The target is a thioredoxin domain-containing protein from hard ticks (Ixodidae).

Target sequence: MDLFRGKTLLKKDGTTMSADGALRNKRLICIYFAAQWCPPCRVFTPLLARAYRKAKDEGLPIEVVFVSSDRNVNDMTAYVKSDHEDWPSLPYGDALQAGLRARYKVAGIPTLVVVKADGALVSANGRPDVQTKGSRAFKDWLSCI

Starting minibinder: MILKEYSIGNFIFSLYQDENGYYYVKFVDKDTGEVFKARLIPDDDEESPYDQFDNIVEKLAKQ

Predicted starting complex, target first:
Amino acid sequence: MDLFRGKTLLKKDGTTMSADGALRNKRLICIYFAAQWCPPCRVFTPLLARAYRKAKDEGLPIEVVFVSSDRNVNDMTAYVKSDHEDWPSLPYGDALQAGLRARYKVAGIPTLVVVKADGALVSANGRPDVQTKGSRAFKDWLSCI
Amino acid sequence: MILKEYSIGNFIFSLYQDENGYYYVKFVDKDTGEVFKARLIPDDDEESPYDQFDNIVEKLAKQ
């Protein structure tokens, strides 16, 4: 089952794309819960961005999907523009946000939930792995599926 | 060993290197006492741990 089936995702440049198109051929989906107002998020996002760029440059079949806890769409947009890599975002206010938080028991931010394409959990705590391994974290997760 | 440190508002950012030669950024929120620590991994892109640290501090300082 595809978690994002039928959804439209927002690209960093402000355009949209289907989740099917964005996630096609990806074996690993990393759901990133964060917000601009969260100081640890402001420290972690650049680290995730660097790891993500390296993984994508190596052709790893991974994707990150940002799920905002920002207080308004303008703050989310500014955050994505200033700090994020080219990963897609769930549009601000999409009802799937609450469903994802509940399904994966997301209690705080920053949280990186690592899943297979069908939504099966690989890691509920991806952030520490990125903090210690950088882009190696993606390779390690892929080796487990 | 602390190599660089900045205070920005209520936050302290430190770049340090441990006894094994690994580089870290440490973030401390003086209001809440929250501590965040992450390794800065050098790589083939030639971006140094100092550059990585400076980038993080710059993004937060532009709040």

Every structure and every effect on binding described here is computed, and none has been measured.

Round 1 changes the binder's Phe27 to Thr, in the third strand, and this is predicted to be tolerated. The phenyl ring lies against the target's Pro39 and Val43, whereas the small threonine only grazes Val43. Other contacts shift too: the binder's Val25 now meets Val43 and its Lys59 pairs with the target's Asp83, which may offset the lost packing. The starting design remains the baseline.

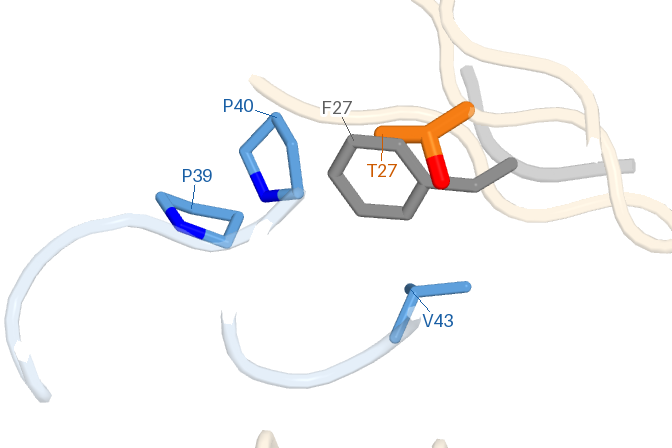
Phe27 to Thr near the target's Pro39, Pro40 and Val43, with the old side chain gray, the new one orange and target residues blue. These views use one predicted model apiece and draw its polar contacts as dashes; only those that persist from model to model count as bonds in the text.

Round 2 takes Asn55 to Pro in the binder's helix, for a predicted gain. The asparagine only brushes the target's Pro46, and the proline makes no lasting contact. The binder's Phe13 settles onto the target's Val43 while some other contacts lapse, so the interface offers no clear explanation. Proline restricts the backbone and may alter how the helix sits. Pro55 joins the baseline.

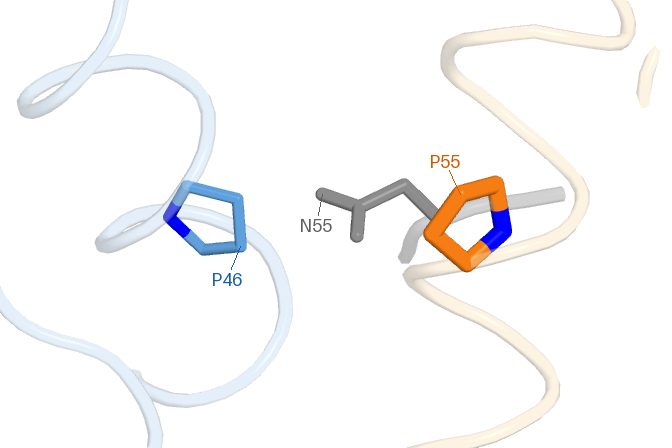
Asn55 to Pro beside the target's Pro46.

In round 3, Leu40 to Arg, in the loop after the binder's fourth strand, is expected to hurt badly. The leucine makes only glancing contact with the target's Leu47, yet with arginine the complex can no longer be modelled reliably. Perhaps a long, charged side chain fits poorly beside that hydrophobic residue, or the leucine supports the binder's own fold. Leu40 stays.

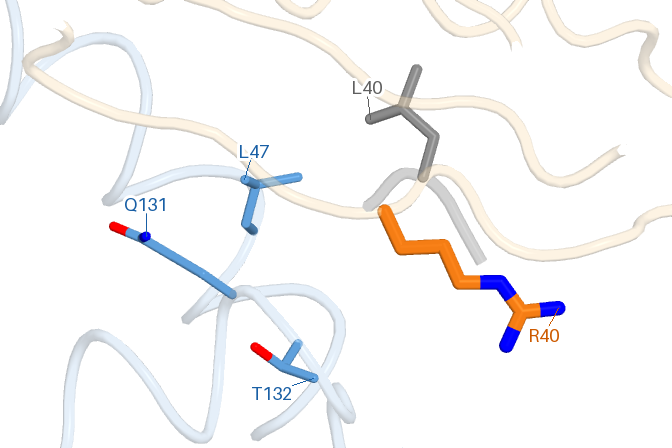
Leu40 to Arg, overlaid on the earlier design's pose, with the target's Leu47, Gln131 and Thr132.

Round 4 combines Arg39 to Glu in the fourth strand with Leu60 to Tyr in the helix, and the predicted loss is large. In the baseline, the binder's residue 39 hydrogen-bonds main chain to main chain with the target's Gln131, and Leu60 rests against the target's Arg42. The variant has no dependable binding mode. The charge reversal or the bulkier ring could be responsible, and both are dropped.

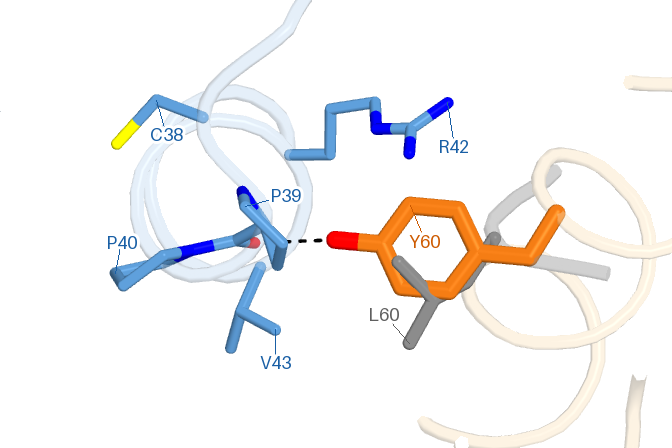
Leu60 to Tyr near the target's Pro39, Arg42 and Val43.

Glu47 to Lys, the loop change in round 5, is predicted to be severely damaging. The glutamate forms a salt bridge with the target's Arg50, and with lysine the binder's placement becomes uncertain. The likely reason is that an attraction has been replaced by repulsion between positive charges. The baseline keeps Glu47.

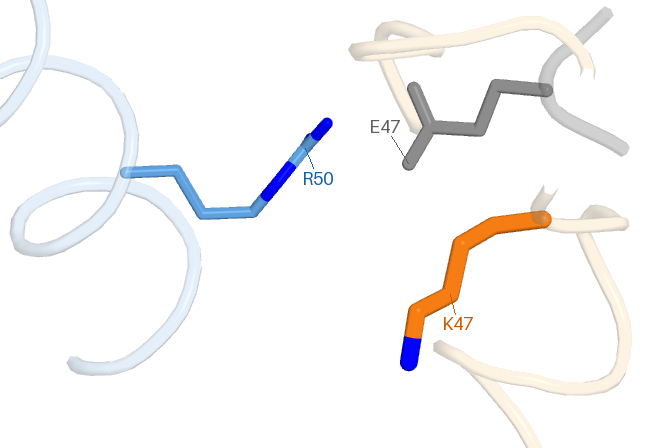
Glu47 to Lys with the target's Arg50.

Round 6 changes the binder's Arg39 to Trp, which is expected to help greatly. The backbone hydrogen bond to the target's Gln131 survives, and the tryptophan adds packing against Thr132. Nearby, the binder's Ile41 gains a backbone hydrogen bond with the target's Arg50, and Ile56 returns to the target's Leu47. Tryptophan suits a strand and offers a broad nonpolar face, so it may steady this edge of the sheet. Removing a positive charge near the target's Lys133 could also contribute. Trp39 is carried forward.

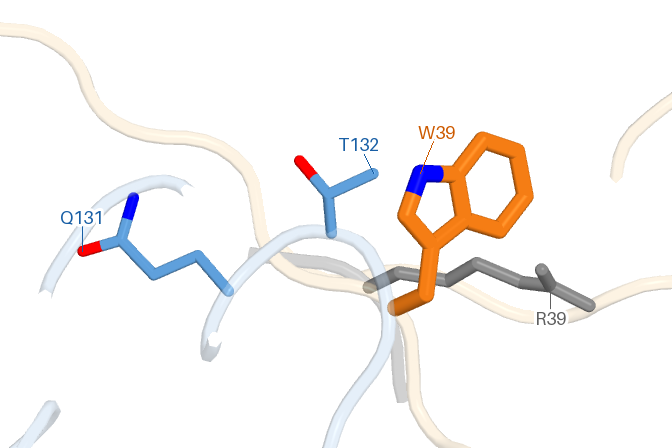
Arg39 to Trp alongside the target's Gln131 and Thr132.

Round 7 tries Leu40 to Arg on this new baseline, and again the result is a large predicted loss. The leucine still only skims the target's Leu47, and the arginine variant still cannot be placed with confidence. A residue can apparently matter much more than its direct contacts suggest. The change is discarded.

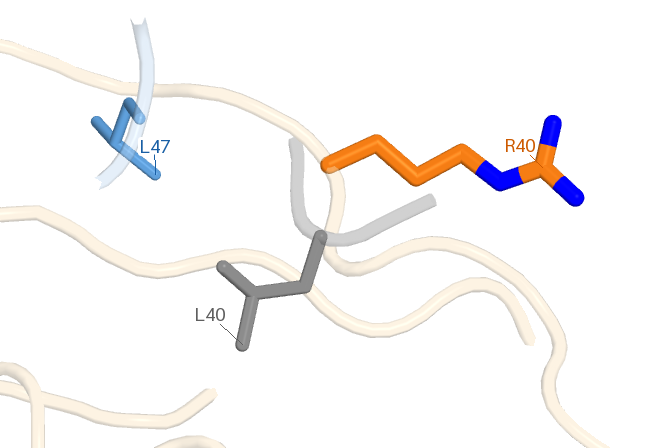
Leu40 to Arg, superimposed on the earlier design's pose, next to the target's Leu47.

Round 8 pairs Phe36 to Met with Glu47 to Asp, a combination expected to hurt severely. Phe36, in the binder's fourth strand, covers the target's Pro40, Val43 and Gln131, while Glu47 holds the salt bridge to Arg50. No reliable complex emerges. Methionine gives up the flat, rigid ring, and aspartate keeps the charge but has less reach. Either might explain the result, and neither is kept.

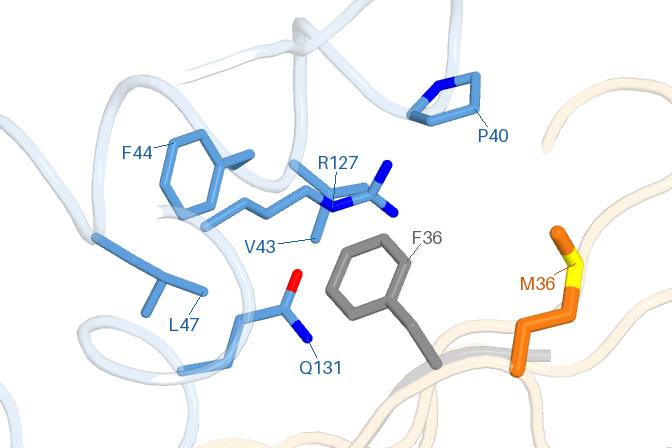
Phe36 to Met, placed on the earlier design's pose, among the target's Pro40, Val43, Phe44 and Gln131.

In round 9, Phe13 to Trp in the binder's second strand is predicted to be highly damaging. The phenylalanine sits against the target's Val43, and with tryptophan the model finds no convincing arrangement. Both are aromatic, so the trouble may be too little room for the larger ring. Phe13 is retained.

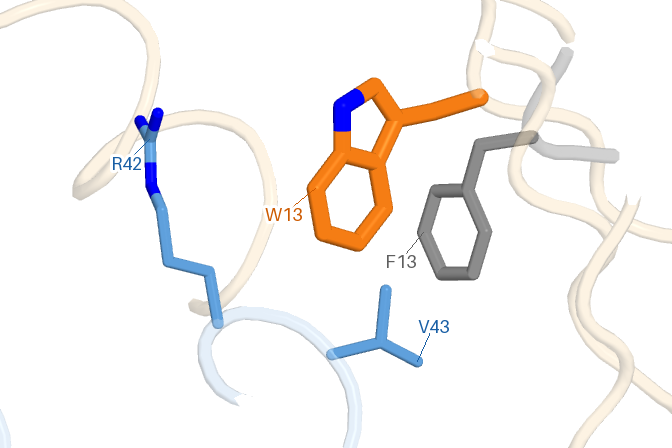
Phe13 to Trp near the target's Arg42 and Val43.

Round 10, Leu60 to Met, brings a heavy predicted loss. In the current baseline this helix residue nestles against the target's Pro39 and Val43 and makes a backbone hydrogen bond with Arg42. With methionine, the binding mode is unresolved. Hydrophobicity alone seems insufficient here, and leucine's compact, branched shape may be what fits. The baseline is unchanged.

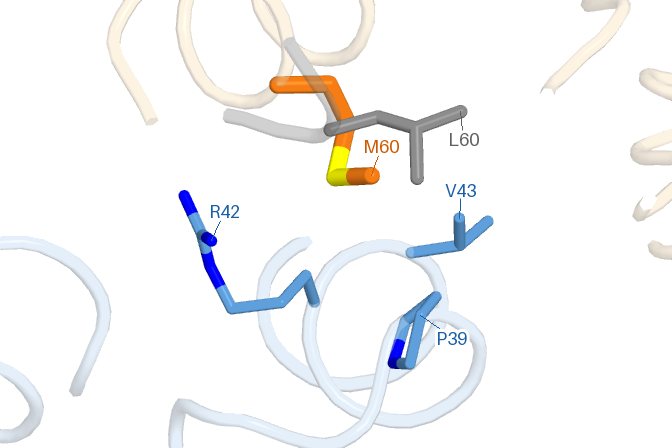
Leu60 to Met with the target's Pro39, Arg42 and Val43.

Round 11 changes Asp43 to Gln in the binder's loop, and this is expected to hurt. The aspartate forms a salt bridge with the target's Arg50, which the neutral glutamine hardly reaches. The binder's Ile56 also loses contact with the target's Leu47. As with Glu47, the result suggests that this basic part of the target favors an acidic partner. Asp43 stays.

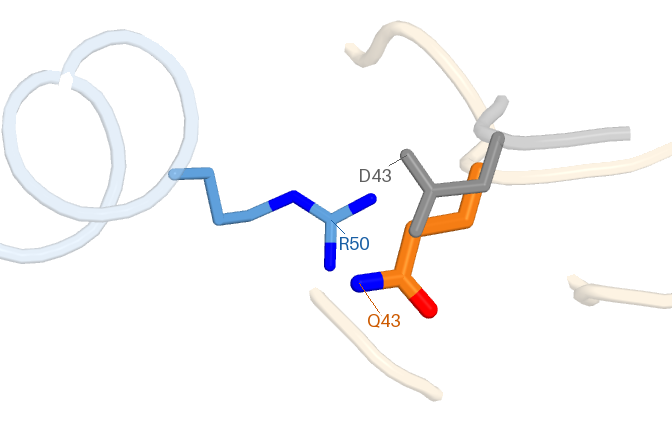
Asp43 to Gln beside the target's Arg50.

Round 12 makes Trp39 to Ile together with Asp54 to Glu, and the pair is predicted to be advantageous. Isoleucine keeps both the backbone bond to the target's Gln131 and the packing on Thr132. The binder's residue 54, in the helix, has no persistent contact with the target in either form, and Ile41 loses its interactions with the target's Arg50 and Lys133. The contacts therefore do not account for the gain. Isoleucine favors strands and glutamate suits helices better than aspartate does, so the benefit may lie within the binder. Both enter the baseline.

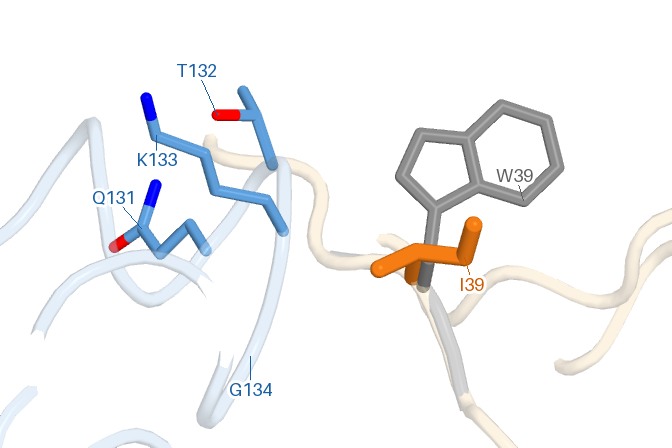
Trp39 to Ile next to the target's Gln131, Thr132 and Lys133.

In round 13, Phe11 to Ile and Lys59 to Tyr together give a predicted loss. Residue 11, in the binder's second strand, touches the target's Pro39 either way. Lys59, in the helix, makes a salt bridge with the target's Asp83 and a hydrogen bond to the backbone of Ser82. Tyrosine gives these up, though it still leans on Pro46 and gains a backbone hydrogen bond with Arg42. The binder's Lys37 also loses its bond to the target's Gln131. The missing lysine charge is a plausible cause, but Ile11 may share the blame. Neither is adopted.

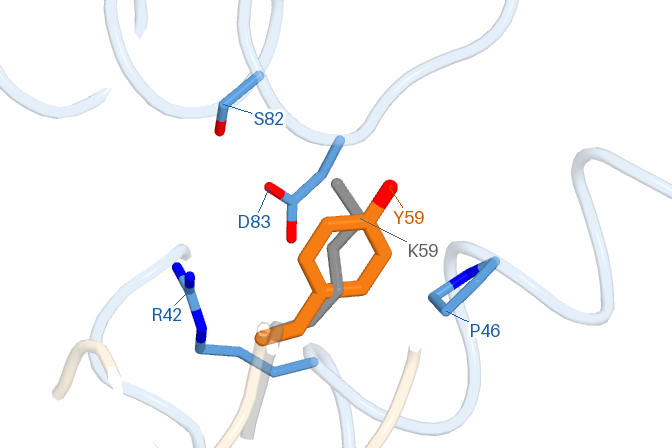
Lys59 to Tyr among the target's Arg42, Pro46, Ser82 and Asp83.

Round 14 returns Ile39 to Trp and changes Ile41 to Glu, which together are expected to help. The tryptophan keeps the backbone bond to the target's Gln131, this time without packing on Thr132. Ile41, in the binder's loop, has only marginal contacts, but glutamate lies against the target's Lys54, Gly134 and Ser135. It forms a salt bridge with Lys54, which the binder's Asp43 relinquishes, and hydrogen-bonds to both the backbone and the side chain of Ser135. A carboxylate suits this polar, positive site and probably contributes, although the changes are not tested separately. Both are carried forward.

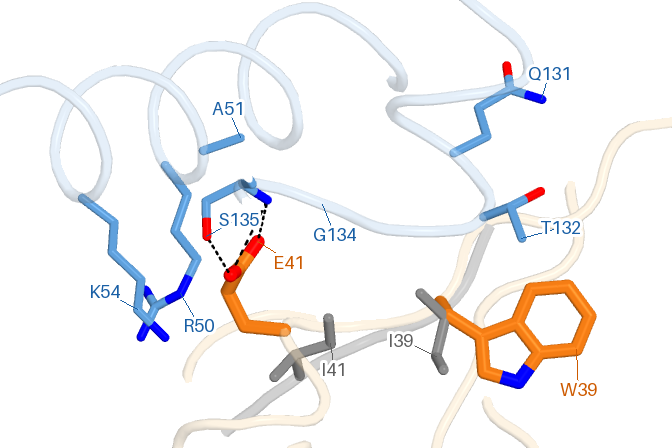
Ile41 to Glu and Ile39 to Trp, with the target's Lys54, Gln131, Thr132 and Ser135.

Round 15 brings Glu34 to Ile and Lys37 to Tyr, both in the binder's fourth strand, and is predicted to be very damaging. Glu34 lies against the target's Pro40 and forms a salt bridge with Arg127, while Lys37 makes a backbone hydrogen bond with Gln131. The variant yields no trustworthy model of the complex. Isoleucine cannot replace the ion pair, and tyrosine might disturb the strand, but their effects cannot be separated. The baseline stands.

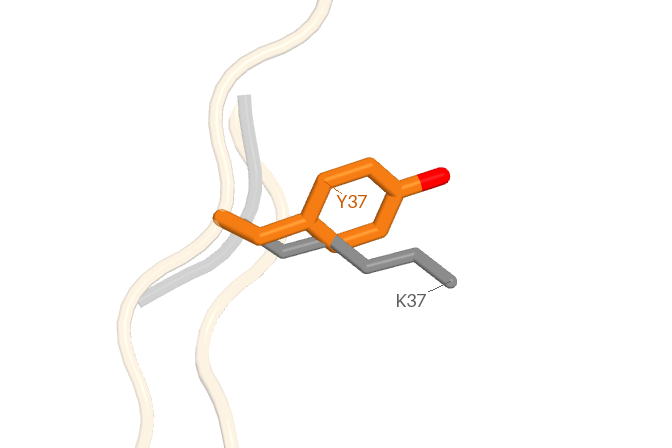
Lys37 to Tyr, laid over the earlier design's pose, with no target residue close enough to be drawn.

Round 16 couples Glu47 to Pro with Lys59 to Glu, at a large predicted loss. The proline abandons the salt bridge with the target's Arg50 and makes no stable contact in its place. Glu59 finds a salt bridge with the target's Arg42, but loses the lysine's contacts with Pro46 and Ser82 and puts a negative charge close to Asp83. The new pairing seems too little to make up for the broken ones and the repulsion. Both changes are set aside.

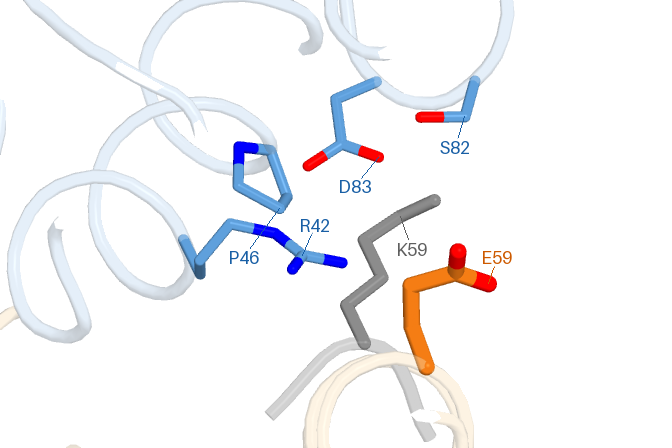
Lys59 to Glu near the target's Arg42, Pro46, Ser82 and Asp83.

In round 17, Phe11 to His with Phe27 to Tyr is expected to hurt considerably. Both binder rings lie against the target's Pro39, and Phe27 also covers Pro40 and Val43. The variant's position on the target is uncertain. Each change adds polarity at a nonpolar patch, which may be costly. Threonine was tolerated at 27 in the starting design, so any penalty from tyrosine may involve its bulk too. Both phenylalanines remain.

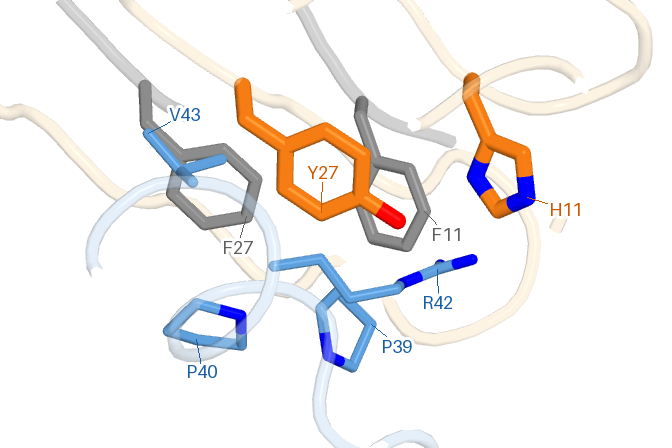
Phe27 to Tyr and Phe11 to His by the target's Pro39, Pro40, Arg42 and Val43.

The best design is the baseline from round 14, which carries Arg39 to Trp, Ile41 to Glu, Asp54 to Glu and Asn55 to Pro. It represents a large predicted gain over the start, and its interface is modelled with confidence.

Final sequence: MILKEYSIGNFIFSLYQDENGYYYVKFVDKDTGEVFKAWLEPDDDEESPYDQFEPIVEKLAKQ

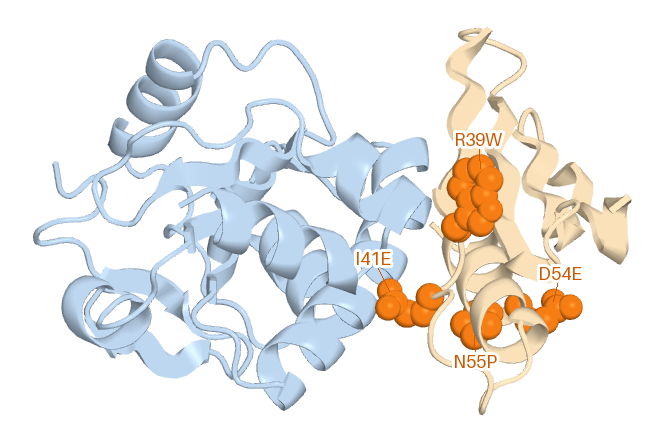
The whole final complex, with the target pale blue, the binder pale orange and side chains that differ from the start as orange spheres.

The predictions favor a binder that covers the target's Pro39, Pro40, Val43, Pro46 and Leu47 with well-fitted hydrophobic side chains: phenylalanines at 11, 13, 27 and 36, with Ile56 and Leu60. Along the target's Gln131, they favor a strand that hydrogen-bonds through the backbone at 37 and 39, with Trp or Ile at 39. Around this center, they favor complementary charges: Glu47 for the target's Arg50, Glu41 for Lys54 and Ser135, Glu34 for Arg127, and Lys59 for Asp83. Asp43 was also preferred to glutamine while it paired with Arg50. Pro55 and Glu54 belong to the favored design without lasting target contacts, the latter tested only alongside another change.

The clearest things to avoid, by these predictions, are arginine at 40, a positive charge at 47, tryptophan at 13 and methionine at 60. Paired changes also argue, less directly, against removing the charges at 34 and 59 or making the aromatic cluster more polar.